Designing a minibinder against a Bacteroidota GNAT protein

The target is an acetyltransferase (GNAT) domain-containing protein from Bacteroidota. The site lies near its N-terminus, across helices and adjoining loops that mix hydrophobic and charged side chains.

Target sequence: MEIISLIDRPELMQPAIQYFWKCWGSASNFKFYEDCILYSVQDKSRLPMFYVLLHEERIVGSYALLTNDIISRQDLMPWLACLYVNEEHRGQGIASQLLQHGLAEANRLGYQQLHLSTDLENFYERKGWLYLTDGYNVMGEAIKIYTCKTAQSSSKSS

The binder has 94 residues and faces the site with a beta sheet.

Starting binder: PEREYKTYIYLTTEDGVTLVIVEVPLSELKEEAKKLAKEYGAERVTVTVQLDEESWINLVLKVDEDGELILKKAYLNSDKDYEGLKRKLEEIFR

Backbone model:
């Protein structure tokens, strides 16, 4: 399995747009995903960045690094978002590999901290992420915000 | 009049990718891609031809030292039978 930035393989663009949209979108918002992802490839030194996990030429997982994930804390940047692993590939440590890749990429881009939002409890803490605070989505619903330092000690990685 | 196809032309340089979207007949794609590759100094060009809402043909092209496009790989992404169009595009870029 290989984690691929879309900027490195633009031929994956259309399958990736479909994948992100099918995982997160609705019938009314395909153009949001298309536009967001299509224009993400222009500069490998800046956000946003979209990544897919390939297995046998098929996309089996994904995540994104964004300036903001449409969360109330607009002062926090960057965000890891759209983390997904196909059901048949779960339980193999792939989500942890994608998270570690995201931390390394955020560090490469010059960020010292990486944020994410989730409804899950205890999952990200076991992966070395720290609960930071509650935030709110555009509908006003509370969500948990976690943070992690992007400079990782290799002796503690898992 | 020939059918025009919405086509995404990705022009890869060492710093990133420039995207140019065109709508042209297939017969014009090679010259359009060559012109853009020269204009942007691209080392690689990816041409994505949209066939319908969920179908694309991708051509991965290397730019040689003379500015000519060398077809490295072609992909069809579709549940429908577009192999004839893929073969036509392969011939156009040969």
């Amino acid at each position: 399995m290989e984690i691929i930035s879309l900027i490195d393989r633009p031929e994956l663009m259309q399958p990736a747009i479909q994948y992100f949209w099918k995982c997160w979108g609705s019938a009314s918002n395909f153009k949001f995903y298309e536009d967001c992802i299509l224009y993400s490839v222009q500069d490998k030194s800046r956000l946003p960045m979209f990544y897919v996990l390939l297995h046998e030429e098929r996309i089996v997982g994904s995540y994104a690094l964004l300036t903001n994930d449409i969360i109330s804390r607009q002062d926090l940047m960057p965000w890891l978002a759209c983390l997904y692993v196909n059901e048949e590939h779960r339980g193999q440590g792939i989500a942890s590999q994608l998270l570690q890749h995201g931390l390394a990429e955020a560090n490469r881009l010059g960020y010292q901290q990486l944020h994410l939002s989730t409804d899950l409890e205890n999952f990200y803490e076991r992966k070395g992420w720290l609960y930071l605070t509650d935030g709110y989505n555009v509908m006003g619903e509370a969500i948990k915000i976690y943070t992690c330092k992007t400079a990782q000690s290799s002796s503690k990685s898992s | 009049p020939e059918r025009e196809y919405k086509t995404y032309i990705y022009l890869t340089t060492e710093d990133g990718v420039t995207l140019v979207i065109v709508e042209v007949p297939l017969s014009e794609l090679k010259e359009e891609a060559k012109k853009l590759a020269k204009e942007y100094g691209a080392e690689r060009v990816t041409v994505t031809v949209q066939l319908d809402e969920e179908s694309w043909i991708n051509l991965v092209l290397k730019v040689d030292e003379d500015g000519e496009l060398i077809l490295k790989k072609a992909y069809l992404n579709s549940d429908k039978d577009y192999e004839g169009l893929k073969r036509k595009l392969e011939e156009i870029f040969r």

All structures and binding effects described here are computed, not measured. Each mutant is compared with the incumbent, the best design so far.

The first mutant changes binder asparagine 77 to phenylalanine on strand 5, where the asparagine only grazes target Pro15. It ranks about level with the start and is set aside. The ring rests on Pro15, and binder Tyr75 gains a hydrogen bond to target Arg9, without evident benefit.

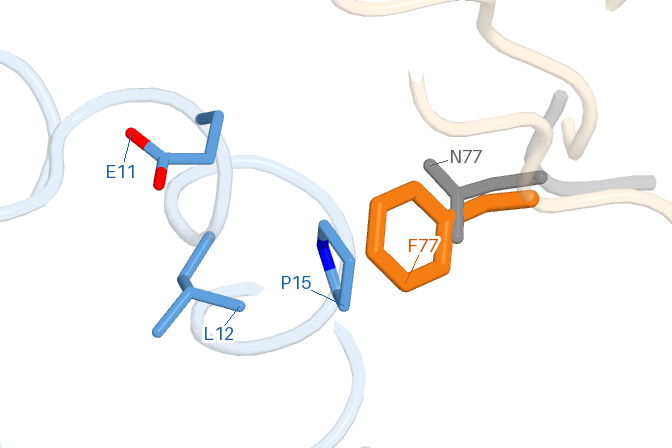
Asparagine 77 (gray) to phenylalanine (orange), with target Glu11, Leu12 and Pro15 in blue. Dashes in these pictures mark polar contacts in a single prediction; the text follows the consensus of the predictions, so the two can differ.

On strand 2, binder leucine 19 to proline replaces a side chain lying against target Leu38 and Tyr39. The mutation is predicted to strengthen binding greatly, and this mutant becomes the incumbent. Proline keeps both contacts and adds target Gln42. Elsewhere, binder Tyr8 gains a hydrogen bond to target Glu34, while binder Val17 and Trp56 reach target Pro10 and Pro15, respectively. Proline often disrupts strands, but here its compact ring may let the sheet settle closer.

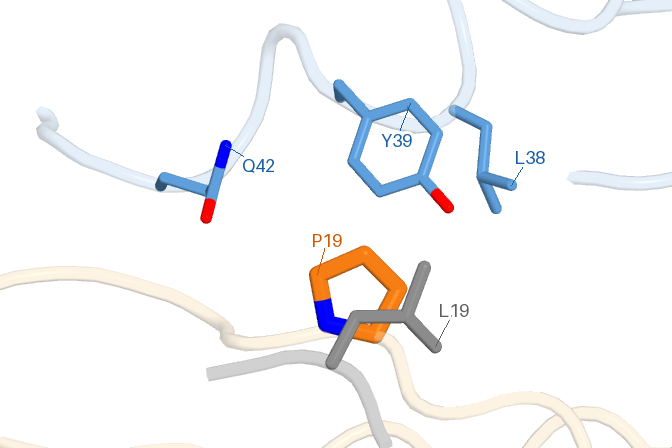
Leucine 19 to proline, with target Leu38, Tyr39 and Gln42.

Binder aspartate 15 to glutamate lengthens a loop residue whose backbone hydrogen-bonds to that of target Lys44. Predicted binding hardly moves, so aspartate stays. The bond persists, as might be expected when no side chain takes part.

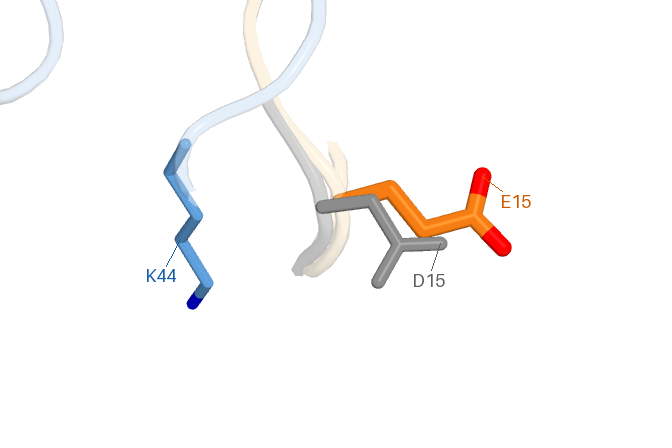
Aspartate 15 to glutamate, with target Lys44.

Binder asparagine 77 to phenylalanine is now tried alongside Pro19, where the asparagine has no lasting contact with the target. The calculation shows no real preference, and the incumbent stands. The ring meets target Pro15. Binder Tyr10 gains a hydrogen bond to target Gln14, and binder Glu54 a salt bridge to target Lys22, but binder Asn58 loses its bond to the backbone of target Glu11. These changes may cancel.

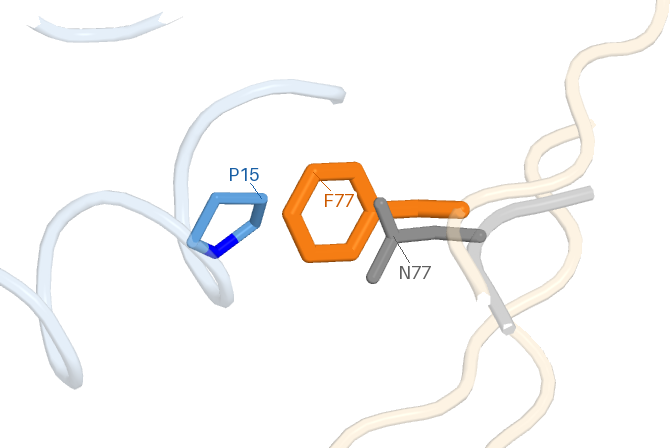
Asparagine 77 to phenylalanine, with target Pro15.

Binder valine 17 to leucine alters a strand 2 residue that nestles against target Ile7, Pro10 and Val41 and shares a backbone hydrogen bond with Val41. The mutant ranks lower. All those contacts survive, so they do not explain the loss; valine's branching near the backbone may simply suit the strand better.

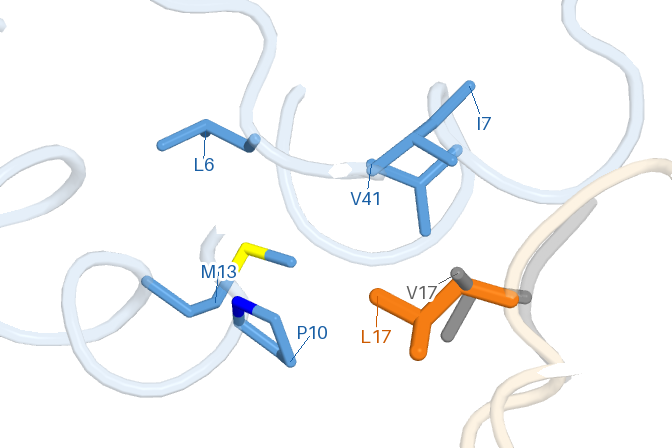
Valine 17 to leucine, with target Ile7, Pro10, Met13 and Val41.

On strand 3, binder threonine 46 to methionine replaces a short side chain seated against target Pro10 and Glu11. This is strongly disfavored by the calculation. No reliable bound arrangement emerges, so crowding by the longer chain is only a guess.

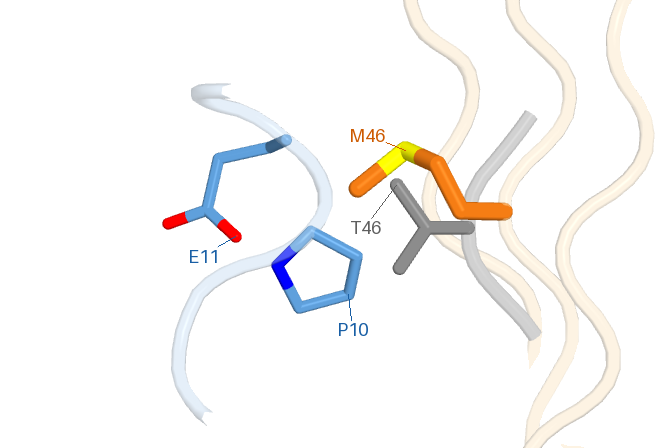
Threonine 46 to methionine, with target Pro10 and Glu11.

Binder aspartate 15 to tyrosine puts a ring on the loop residue bonded to the backbone of target Lys44. The ranking is essentially unchanged, and aspartate remains. The backbone bond again holds, suggesting that neither charge nor size matters much here.

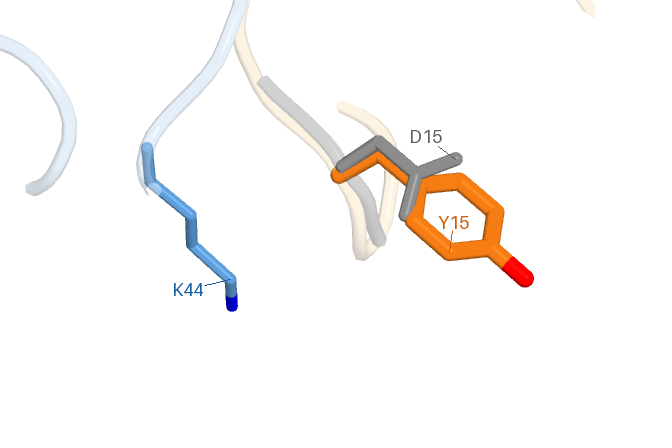
Aspartate 15 to tyrosine, with target Lys44.

In another loop, binder glutamate 53 to asparagine removes the charge from a residue that just brushes target Gln18. The mutation is predicted to be about neutral and is not kept. Asparagine stays equally peripheral.

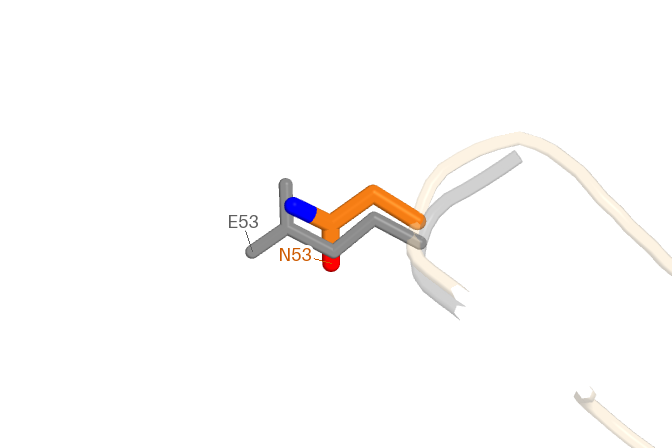
Glutamate 53 to asparagine, with no target residue near enough to draw.

Binder tyrosine 10 to histidine changes a strand 1 ring that covers target Pro10, Met13 and Leu38. It is predicted to impair binding severely. The binder can no longer be placed with confidence. A smaller, more polar ring probably makes a poor cover for this hydrophobic patch.

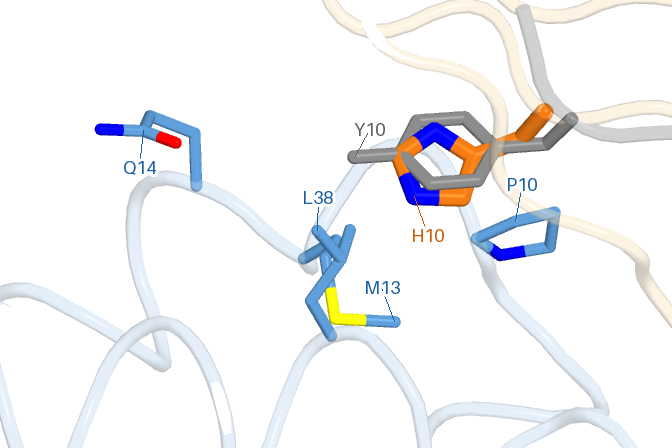
Tyrosine 10 to histidine, with target Pro10, Met13, Gln14 and Leu38.

On strand 4, binder asparagine 58 to lysine replaces a residue that leans on target Glu11 and hydrogen-bonds to its backbone. The mutant ranks far lower. Its position on the target is uncertain, leaving no contacts to interpret. Lysine might seem a natural partner for glutamate, but there may be no room for it.

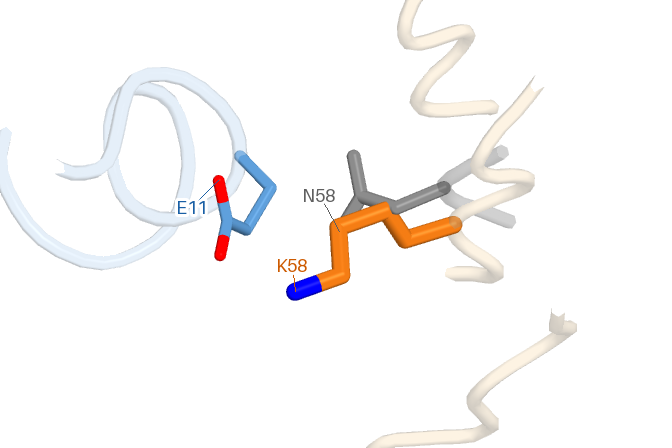
Asparagine 58 to lysine, with target Glu11.

Binder threonine 46 to leucine revisits the contact with target Pro10 and Glu11. The change is predicted to destabilize the complex substantially. Leucine still touches both, while binder Lys6 gains a salt bridge to target Glu34 and binder Ile21 meets target Leu38. However, binder Glu14 and Asp15 lose their hydrogen bonds to target Lys44, and binder Val17 leaves target Ile7. The added bulk may tilt the binder, lifting that loop away.

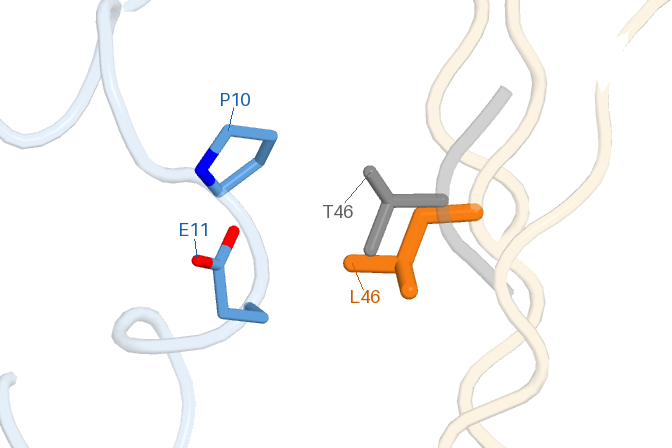
Threonine 46 to leucine, with target Pro10 and Glu11.

Binder proline 1 to serine alters the N-terminus, which makes no sustained contact with the target. The two designs rank about equally, and proline stays. Serine does not engage the target either.

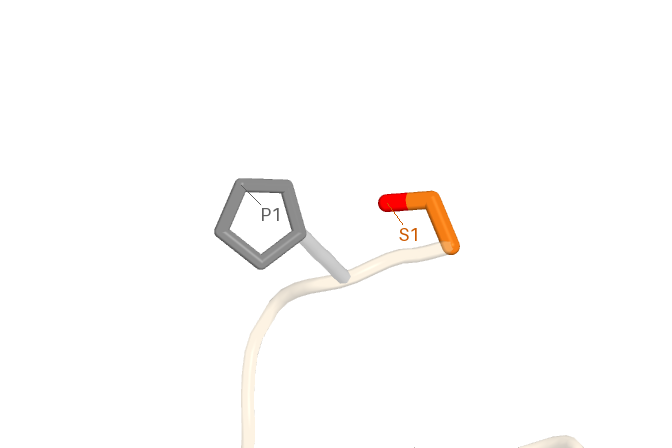
Proline 1 to serine, with the old binder overlaid on the new pose and no target residue near enough to draw.

Binder asparagine 58 to serine shortens the residue that touches target Glu11 and bonds to its backbone. It is strongly favored by the calculation and joins Pro19 in the incumbent. Serine keeps the contact but loses the bond. Binder Tyr10 now hydrogen-bonds to target Gln14, the backbone of binder Glu53 bonds to target Gln18, and binder Glu54 pairs with target Lys22. The Tyr10 and Glu54 interactions appeared earlier without benefit, so they are unlikely to be the whole explanation. Relief of crowding would fit both this result and the one for lysine.

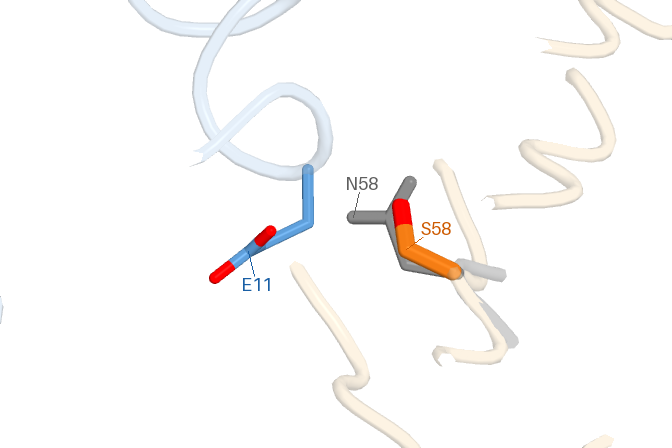
Asparagine 58 to serine, with target Glu11.

Binder threonine 46 to tyrosine brings an aromatic ring to the position against target Pro10 and Glu11. It is predicted to weaken binding. Both contacts remain, and binder Lys6 gains a salt bridge to target Glu34. Methionine, leucine and tyrosine are all larger than threonine and lack its branching near the backbone, so a compact, strand-friendly shape seems to matter.

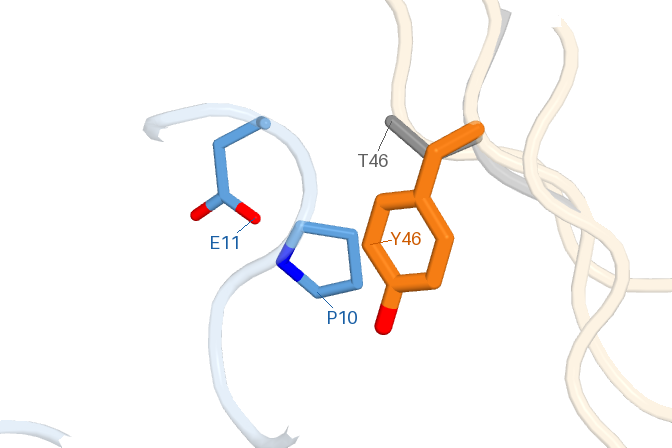
Threonine 46 to tyrosine, with target Pro10 and Glu11.

Binder asparagine 77 to phenylalanine is next tried alongside Pro19 and Ser58, where the asparagine rests on target Pro15. The mutation is predicted to improve binding and is carried forward. The ring now spans target Glu11, Leu12 and Pro15. Binder Ser58 gains a hydrogen bond to the backbone of target Glu11, although binder Glu53 loses its bond to target Gln18. Only Ser58 distinguishes this mutant from the previous phenylalanine attempt, so the smaller residue on the neighboring strand may let the ring seat fully.

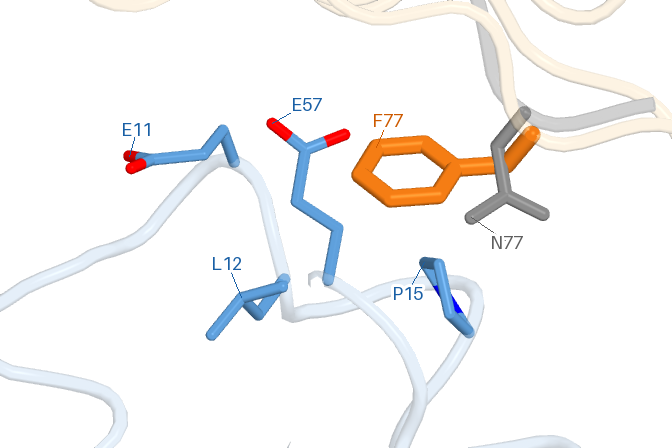
Asparagine 77 to phenylalanine, with target Glu11, Leu12, Pro15 and Glu57.

Also on strand 5, binder tyrosine 75 to lysine replaces a residue that hydrogen-bonds to target Arg9 and lies against target Glu11. Predicted binding is about the same, so tyrosine stays. Lysine forms a salt bridge with target Glu57 instead, while binder Lys73 comes close to the similarly charged target Arg9. The new attraction may just offset that repulsion and the lost contacts.

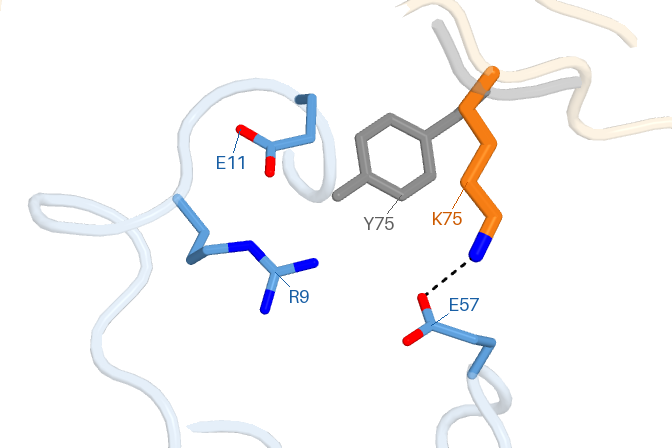
Tyrosine 75 to lysine, with target Arg9, Glu11 and Glu57.

The best design overall combines leucine 19 to proline, asparagine 58 to serine and asparagine 77 to phenylalanine. It ranks far higher than the start, and its interface is predicted with confidence.

Final binder: PEREYKTYIYLTTEDGVTPVIVEVPLSELKEEAKKLAKEYGAERVTVTVQLDEESWISLVLKVDEDGELILKKAYLFSDKDYEGLKRKLEEIFR

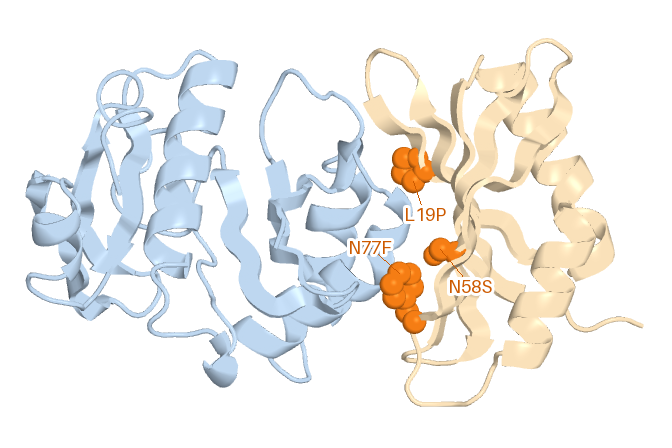
The final complex, with the target pale blue, the binder pale orange and side chains that differ from the start as orange spheres.

Against this target, the predictions favor closely fitted cover for the hydrophobic surface. That means binder Tyr10 over target Pro10, Met13 and Leu38, binder Val17 against target Ile7 and Val41, and a compact proline at binder position 19 beside target Leu38 and Tyr39. Facing target Glu11, they favor small side chains: threonine at binder position 46 and serine at 58. With that serine present, phenylalanine at 77 adds useful packing on target Leu12 and Pro15. Polar contacts to target Arg9, Lys22 and Lys44 surround this core, and binder positions 15, 53 and 75 tolerate the substitutions tried.

The changes the predictions disfavor are extra bulk at binder positions 17 and 46, a long charged chain at 58, and a smaller, more polar ring at 10. A new salt bridge does not appear to make up for a poor fit at the center of the interface.